Antibody recognition of a four-helix bundle copper-binding protein

The target was a four-helix bundle copper-binding protein from Pseudomonadota.

Target sequence: MVLTGYVTIRLCLRLKQTNLRNECETQSAKTIESIDRRKLLIGAGAIVSVASAGAAWGASVHQHQPSYNKQGIIDASIDCIKKGQACVDHCLELFKTGDTSVAECADAVHEMLAICTALSQFASYQSRHLKSLAKVCIDVCQDCENECRKHAEKHAACKACANACANCIEECQKIVG

Starting antibody Fv, with heavy (HC) and light (LC) chains each numbered sequentially: VH: QVQLVQSGAELKKPGSSVKVSCKASGYEFEDYRMNWVKQAPGQGLEWIGRINPGRGSTHYNQDFKDKATLTVDKSTNTAYMELSSLRSEDTAVYYCARTYYINLEDWGQGTLVTVSS VL: DIQMTQSPSTLSASVGDRVTITCKASENILRRLSWYQQKPGKAPKLLIYGASKLQTGVPSRFSGSGSGTDFTLTISSLQPDDFATYYCGQSLSIDTTFGQGTKVEVK

Computed backbone of the complex, before any changes:
Amino acid sequence: MVLTGYVTIRLCLRLKQTNLRNECETQSAKTIESIDRRKLLIGAGAIVSVASAGAAWGASVHQHQPSYNKQGIIDASIDCIKKGQACVDHCLELFKTGDTSVAECADAVHEMLAICTALSQFASYQSRHLKSLAKVCIDVCQDCENECRKHAEKHAACKACANACANCIEECQKIVG
Amino acid sequence: QVQLVQSGAELKKPGSSVKVSCKASGYEFEDYRMNWVKQAPGQGLEWIGRINPGRGSTHYNQDFKDKATLTVDKSTNTAYMELSSLRSEDTAVYYCARTYYINLEDWGQGTLVTVSS
Amino acid sequence: DIQMTQSPSTLSASVGDRVTITCKASENILRRLSWYQQKPGKAPKLLIYGASKLQTGVPSRFSGSGSGTDFTLTISSLQPDDFATYYCGQSLSIDTTFGQGTKVEVK
Repeated sequence: MVLTGYVTIRLCLRLKQTNLRNECETQSAKTIESIDRRKLLIGAGAIVSVASAGAAWGASVHQHQPSYNKQGIIDASIDCIKKGQACVDHCLELFKTGDTSVAECADAVHEMLAICTALSQFASYQSRHLKSLAKVCIDVCQDCENECRKHAEKHAACKACANACANCIEECQKIVG
Repeated sequence: QVQLVQSGAELKKPGSSVKVSCKASGYEFEDYRMNWVKQAPGQGLEWIGRINPGRGSTHYNQDFKDKATLTVDKSTNTAYMELSSLRSEDTAVYYCARTYYINLEDWGQGTLVTVSS
Repeated sequence: DIQMTQSPSTLSASVGDRVTITCKASENILRRLSWYQQKPGKAPKLLIYGASKLQTGVPSRFSGSGSGTDFTLTISSLQPDDFATYYCGQSLSIDTTFGQGTKVEVK
């Protein structure tokens, strides 16, 4: 059953341009924008009837862009992860030389990495809990920004991480208010 | 020491525009948001908007989005607020204020804009 | 917008009095509440952030409390320098909003 479901989903996606069954387009416009791999296993049903959903998928591709607010928070949280990993790497290099002055910054960045990973995923999944998570993320990113700014004049990686945290705070503020 | 020094008072006629400056010193100008706040005579504080000097991006109070335009000059560490189509209700003291810890920690001295015919 | 409502609007007090000012948010703002002091002809000055944390250089007679929607600024023993207008402001949302102010004046 699972293998059959997987093959069925793949056939539906491939047949969207066959104009097979417009029967999918009434559900498919909404389904395409909110596609969940689990829903495809169940909601796609027999590909024969969902093949016309493939046509609706093709028609909806130009119009199913994510909400601008959600894309902003995804982009900001991913930038925090990128800049945070670089910042931790830089902190580790300083530790190797016996310089532990950035220890509190490294701790705050690790916490930020965890929350921003969850934030990007909750935003991508359109979680009903995104607003609550964003409230916590503001606090975590504020702590991270504050610690990184202590070292920003000496260390470009800390400055970049601090600025990414500030941007993430603003994207969260747009969602919570 | 963080300092925000604003331009002097302005006396303007209805329908004209005014550009208020806020010169920043004592910190990395591009790293912190700059806010603008209105205080009409005898009234409270009203947030106008915020600009990110590093990116140039802005966020406005909806009530001011057709009234105020926020810009920066990174080469002089100066923030600007332009008010268009001035009316008598735009008579106020206008403050710039720097965001730190998401709070308005550092404030300029204020600029009185008077609109009278 | 998150609306901030202060009370009272005006408060008459004497030096040495305990002064209490309240601020109510229209929705839960966690602890993202600041208090500002403004004297006539001067810019506002940040007193308290995070609902209860004193800004550097602020006398310990000032204290803040509360979370969620209900917040309080207390001056334990009013001094001559404390006659001013006080504003709360929220920093949870992208749009900063202030209370309407509380004027503390000489009795």

All structures and outcomes here were computed, and none was checked by experiment.

The first mutant carried LC R32Y. The arginine had rested against target I138 and D139, forming a salt bridge with D139 and a hydrogen bond with Q142. Predicted affinity improved over the starting antibody, and the mutant became the working design. The tyrosine kept the I138 contact and hydrogen-bonded to D139, although contacts from HC H59 to target K174 and LC L92 to target K135 disappeared. A ring may suit the nonpolar isoleucine better, while its hydroxyl still serves the aspartate.

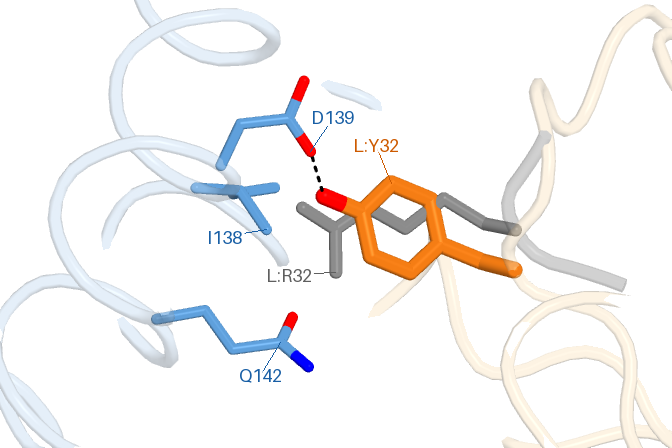
LC R32Y beside target I138, D139 and Q142, with the old side chain gray, the new one orange and target residues blue. Dashes in these pictures mark polar contacts in a single prediction; the text goes by what most predictions agree on, which may be fewer bonds.

HC Y101R replaced a tyrosine that lay against target E145 and N146 and hydrogen-bonded to the latter. With this mutation, the antibody was predicted to hold the target more firmly, and it joined the working design. The arginine retained only the packing against N146. Positive charge near E145 may have helped, but no salt bridge appeared, and the contacts do not explain the gain.

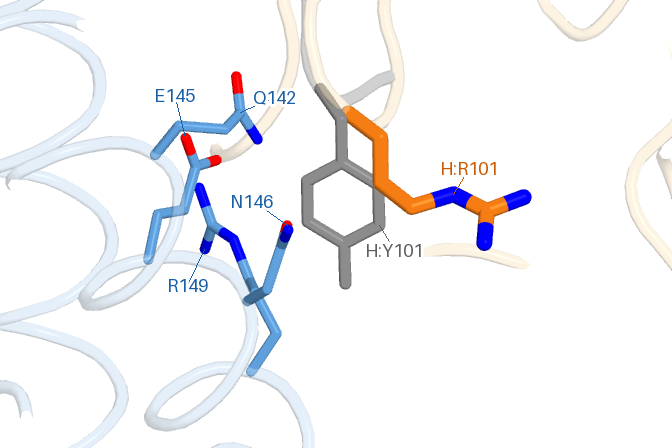
HC Y101R with target Q142, E145, N146 and R149.

LC L30R altered a leucine that leaned on target K135. Computed binding was on par with that of the working design, which stayed unchanged. The arginine still met K135 and added a salt bridge to D139, while HC R55 lost contact with target N167. An exposed ion pair may barely repay the cost of shedding water, particularly beside a lysine.

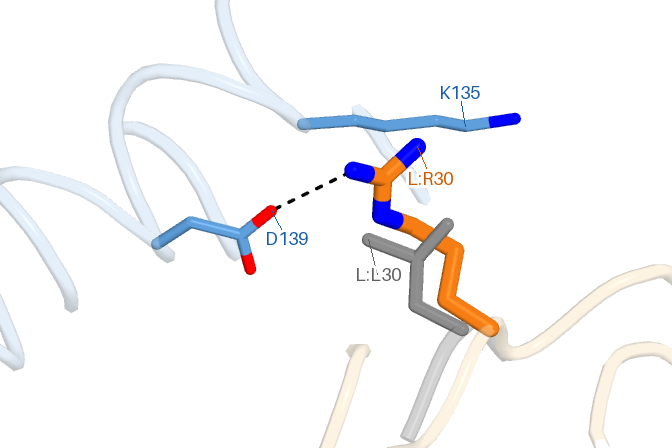
LC L30R with target K135 and D139.

LC L92F and LC S93V were tried together. The leucine had touched target V176, and the serine had only grazed Q173, V176 and G177. Predicted affinity did not depart from that of the working design, and neither mutation was kept. The phenylalanine reached K135 as well as V176, and the valine settled against V176 and G177. The antibody also shifted, and LC L30 left K135, so the added packing may have been largely an exchange.

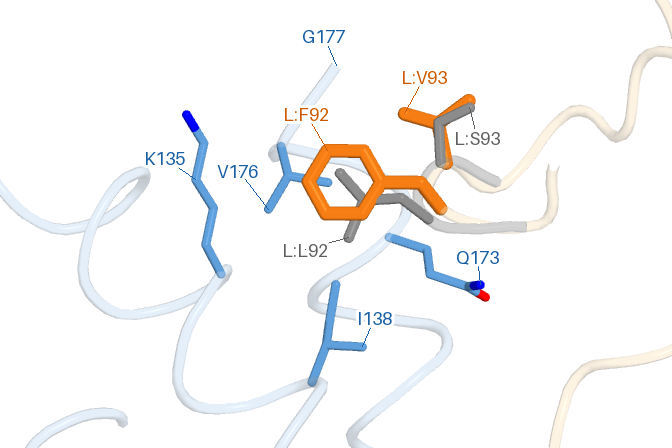
LC L92F and LC S93V with target K135, I138, Q173, V176 and G177.

Another mutant paired HC S57V, at a serine with no lasting target contact, with LC S93V, at the serine brushing target Q173, V176 and G177. The modelled antibody held the target less firmly, and the pair was dropped. HC V57 found no partner, LC V93 again met V176 and G177, and HC R55 lost target N167. An unpartnered nonpolar group may have been a liability, but neither mutation was tested alone.

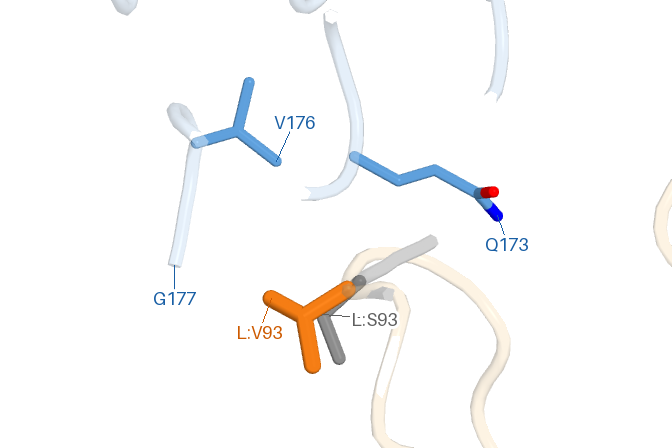
LC S93V with target Q173, V176 and G177.

HC I102K and LC S91Q changed an isoleucine lying against target Q142 and a serine whose backbone hydrogen-bonded to target Q173. Binding was computed to be weaker than that of the working design, and both were discarded. The lysine reached I138 and I169 and hydrogen-bonded to Q142, and the glutamine preserved the backbone bond. LC R31 lost its salt bridge to target D139. Placing a charge among isoleucines could have been costly, as could the longer side chain at LC 91.

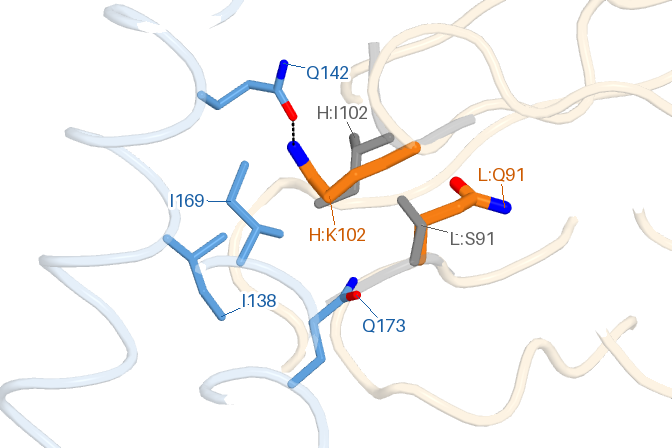
HC I102K and LC S91Q with target I138, Q142, I169 and Q173.

HC E105A, at a glutamate with no regular target contact, was combined with LC L30R, at the leucine against target K135. Predicted affinity matched the working design, and neither was adopted. The alanine stayed clear of the target, the arginine again bridged to D139, and HC D31 gained a salt bridge to target R149. Since LC L30R alone had been neutral, the HC glutamate seemed dispensable.

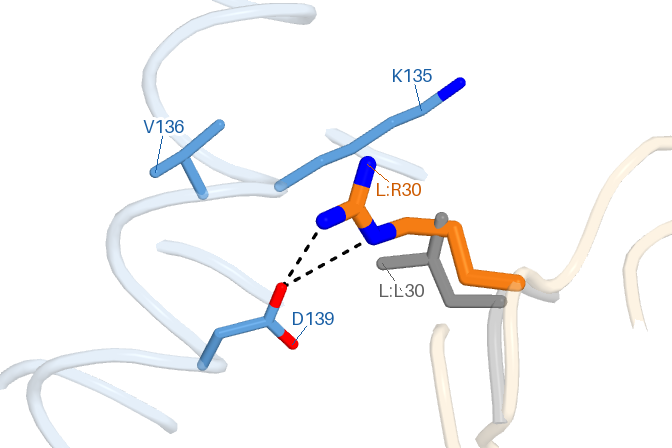
LC L30R with target K135, V136 and D139.

LC L30F and LC I94E came next. The leucine had contacted target K135, while the isoleucine lay across E170, Q173 and K174 and shared a backbone-to-backbone hydrogen bond with Q173. This antibody was predicted to hold the target far less firmly and was set aside. Its position on the target was too uncertain for contacts to be read. A glutamate beside target E170 plausibly brought repulsion and removed nonpolar packing, although the phenylalanine could also have contributed.

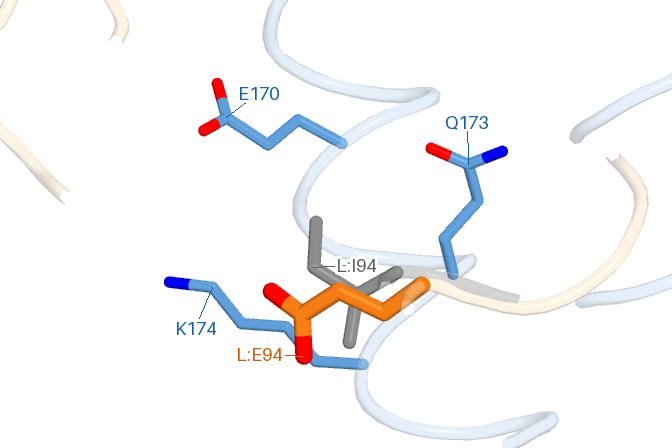
LC I94E with target E170, Q173 and K174.

LC L92F was then tested alone, replacing the leucine against target V176. Its computed binding was comparable to that of the working design, so the leucine remained. The ring spanned K135, I138 and V176, while HC R33 stopped packing against target E170. The site apparently had room for a larger nonpolar group without rewarding it.

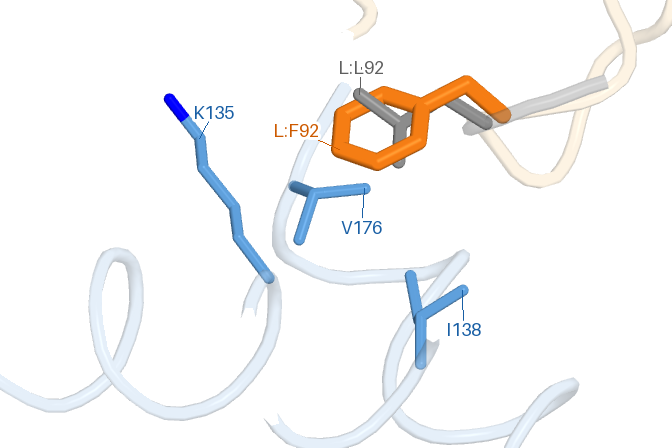
LC L92F with target K135, I138 and V176.

HC N52D and LC R31S altered an asparagine that skimmed target N167 and an arginine that formed salt bridges with target D139 and D143. Predicted affinity was essentially unchanged, and the pair was not retained. The aspartate remained at the fringe of N167, and the serine made no persistent contact. The lost salt bridges may have been worth little, unless the HC mutation compensated for them.

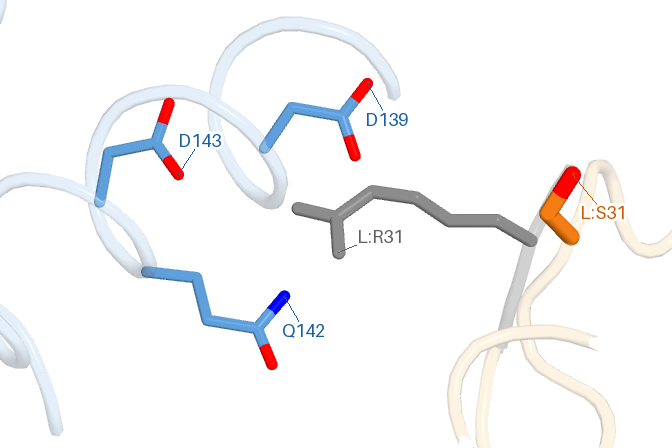
LC R31S with target D139, Q142 and D143.

HC G54A added a methyl group at a glycine that had no stable contact with the target. The modelled antibody held the target about as firmly, and the glycine stayed. The alanine also lacked a partner, which probably explains the indifference. Elsewhere, HC D31 gained a salt bridge to target R149 and HC R55 lost target N167.

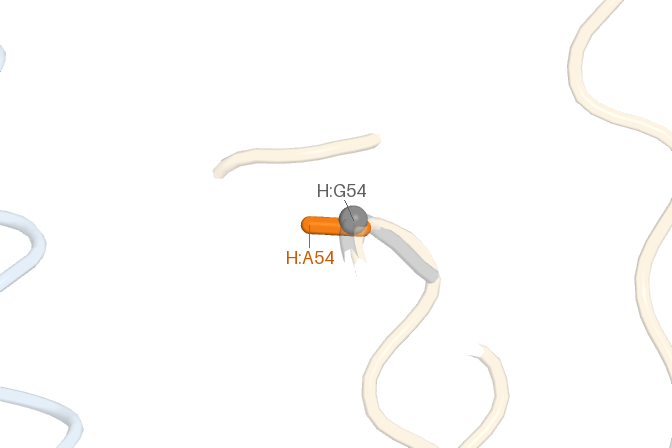
HC G54A, with no target residue near enough to be drawn.

HC R101H replaced the arginine resting on target N146, alongside LC S93V at the serine grazing target Q173, V176 and G177. Computed binding was weaker than that of the working design, and both were dropped. The histidine packed against and hydrogen-bonded to N146, the valine met V176 and G177, and LC Y32 lost its packing on target D139. Like tyrosine earlier, histidine offered a hydrogen bond but little or no positive charge, suggesting that charge mattered more here. The valine's share remained unresolved.

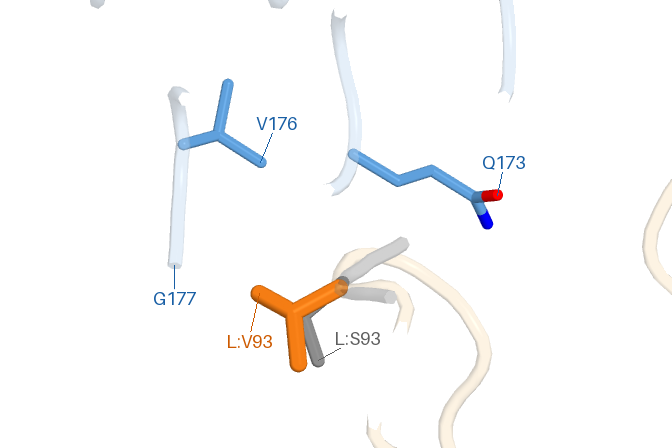
LC S93V with target Q173, V176 and G177.

HC E28V and LC I94T changed a glutamate salt-bridged to target K159 and the isoleucine that covered target E170, Q173 and K174 and bonded to the Q173 backbone. Predicted affinity declined from the working design, and neither was kept. The valine scarcely reached K159. The threonine hydrogen-bonded to the K174 backbone but lacked the isoleucine's contacts, while the LC L92 backbone picked up a bond to Q173. Losing either the ion pair or the nonpolar cover could account for the decline.

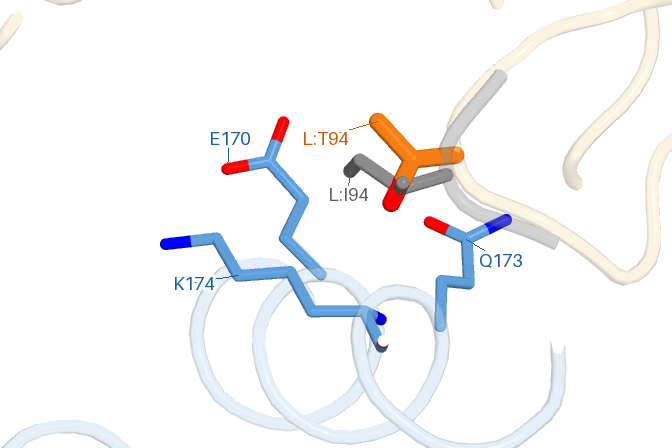
LC I94T with target E170, Q173 and K174.

HC Y32R and LC Y32F replaced two tyrosines. The HC residue had lain against target R149, and the LC residue had packed on target I138 and D139 and hydrogen-bonded to D139. The antibody was expected to hold the target less firmly, and both tyrosines stayed. The arginine bridged to E145 but pressed its charge against R149, and the phenylalanine kept the packing without the hydrogen bond. Other polar contacts rearranged, with gains at target K131, K135 and R149 and losses at K159 and N163. Repulsion, the missing hydroxyl or both were the likely cause.

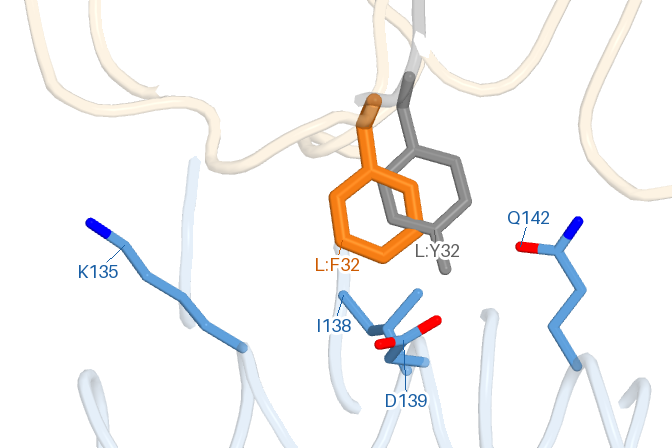
LC Y32F with target K135, I138, D139 and Q142.

HC I102L and LC S91T revisited the isoleucine against target Q142 and the serine whose backbone bonded to target Q173. Binding was computed to be stronger than that of the working design, and both were carried forward. The leucine packed against I169, and the threonine preserved the backbone bond. LC L92 gained contact with target I138 and a backbone bond to Q173, and the LC N28 backbone bonded to target K135, while HC R33 and LC I94 stopped packing on target E170. These modest changes of shape may have seated the loops better than lysine and glutamine had, although their contributions could not be separated.

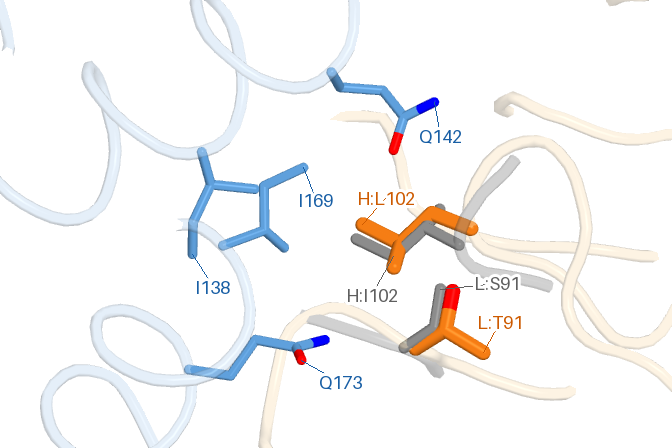
HC I102L and LC S91T with target I138, Q142, I169 and Q173.

This design, carrying LC R32Y, HC Y101R, HC I102L and LC S91T, was the best overall. It was predicted to bind far better than the starting antibody, with a confidently modelled interface.

Final sequence: VH: QVQLVQSGAELKKPGSSVKVSCKASGYEFEDYRMNWVKQAPGQGLEWIGRINPGRGSTHYNQDFKDKATLTVDKSTNTAYMELSSLRSEDTAVYYCARTYRLNLEDWGQGTLVTVSS VL: DIQMTQSPSTLSASVGDRVTITCKASENILRYLSWYQQKPGKAPKLLIYGASKLQTGVPSRFSGSGSGTDFTLTISSLQPDDFATYYCGQTLSIDTTFGQGTKVEVK

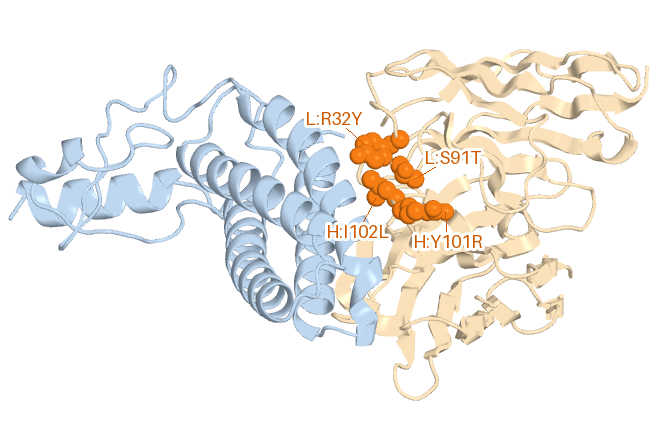
The final complex, with the target pale blue, the antibody pale orange and side chains that differ from the start as orange spheres.

The predictions favored nonpolar contact with the target's helices, supported by hydrogen bonds. Target I138, I169 and V176 were served by tyrosine at LC 32, whose hydroxyl also reached D139, and by leucines at HC 102 and LC 92. Target Q173 bonded to the backbone of LC 91, 92 and 94, and the best design had a compact threonine at LC 91 and isoleucine at LC 94. Arginine was favored at HC 101, although it had no clear contact in the final complex.

The best design also kept acidic HC E28 and HC D31 facing target K159, HC Y32 against target R149, and HC R33 meeting target N167 and E170. Extra salt bridges from LC 30 and extra bulk at LC 92 brought no predicted gain. On the evidence of paired mutations only, the predictions argued against a polar or acidic residue at LC 94, lysine at HC 102, positive charge beside target R149, and removal of the LC Y32 hydroxyl or the HC E28 carboxylate.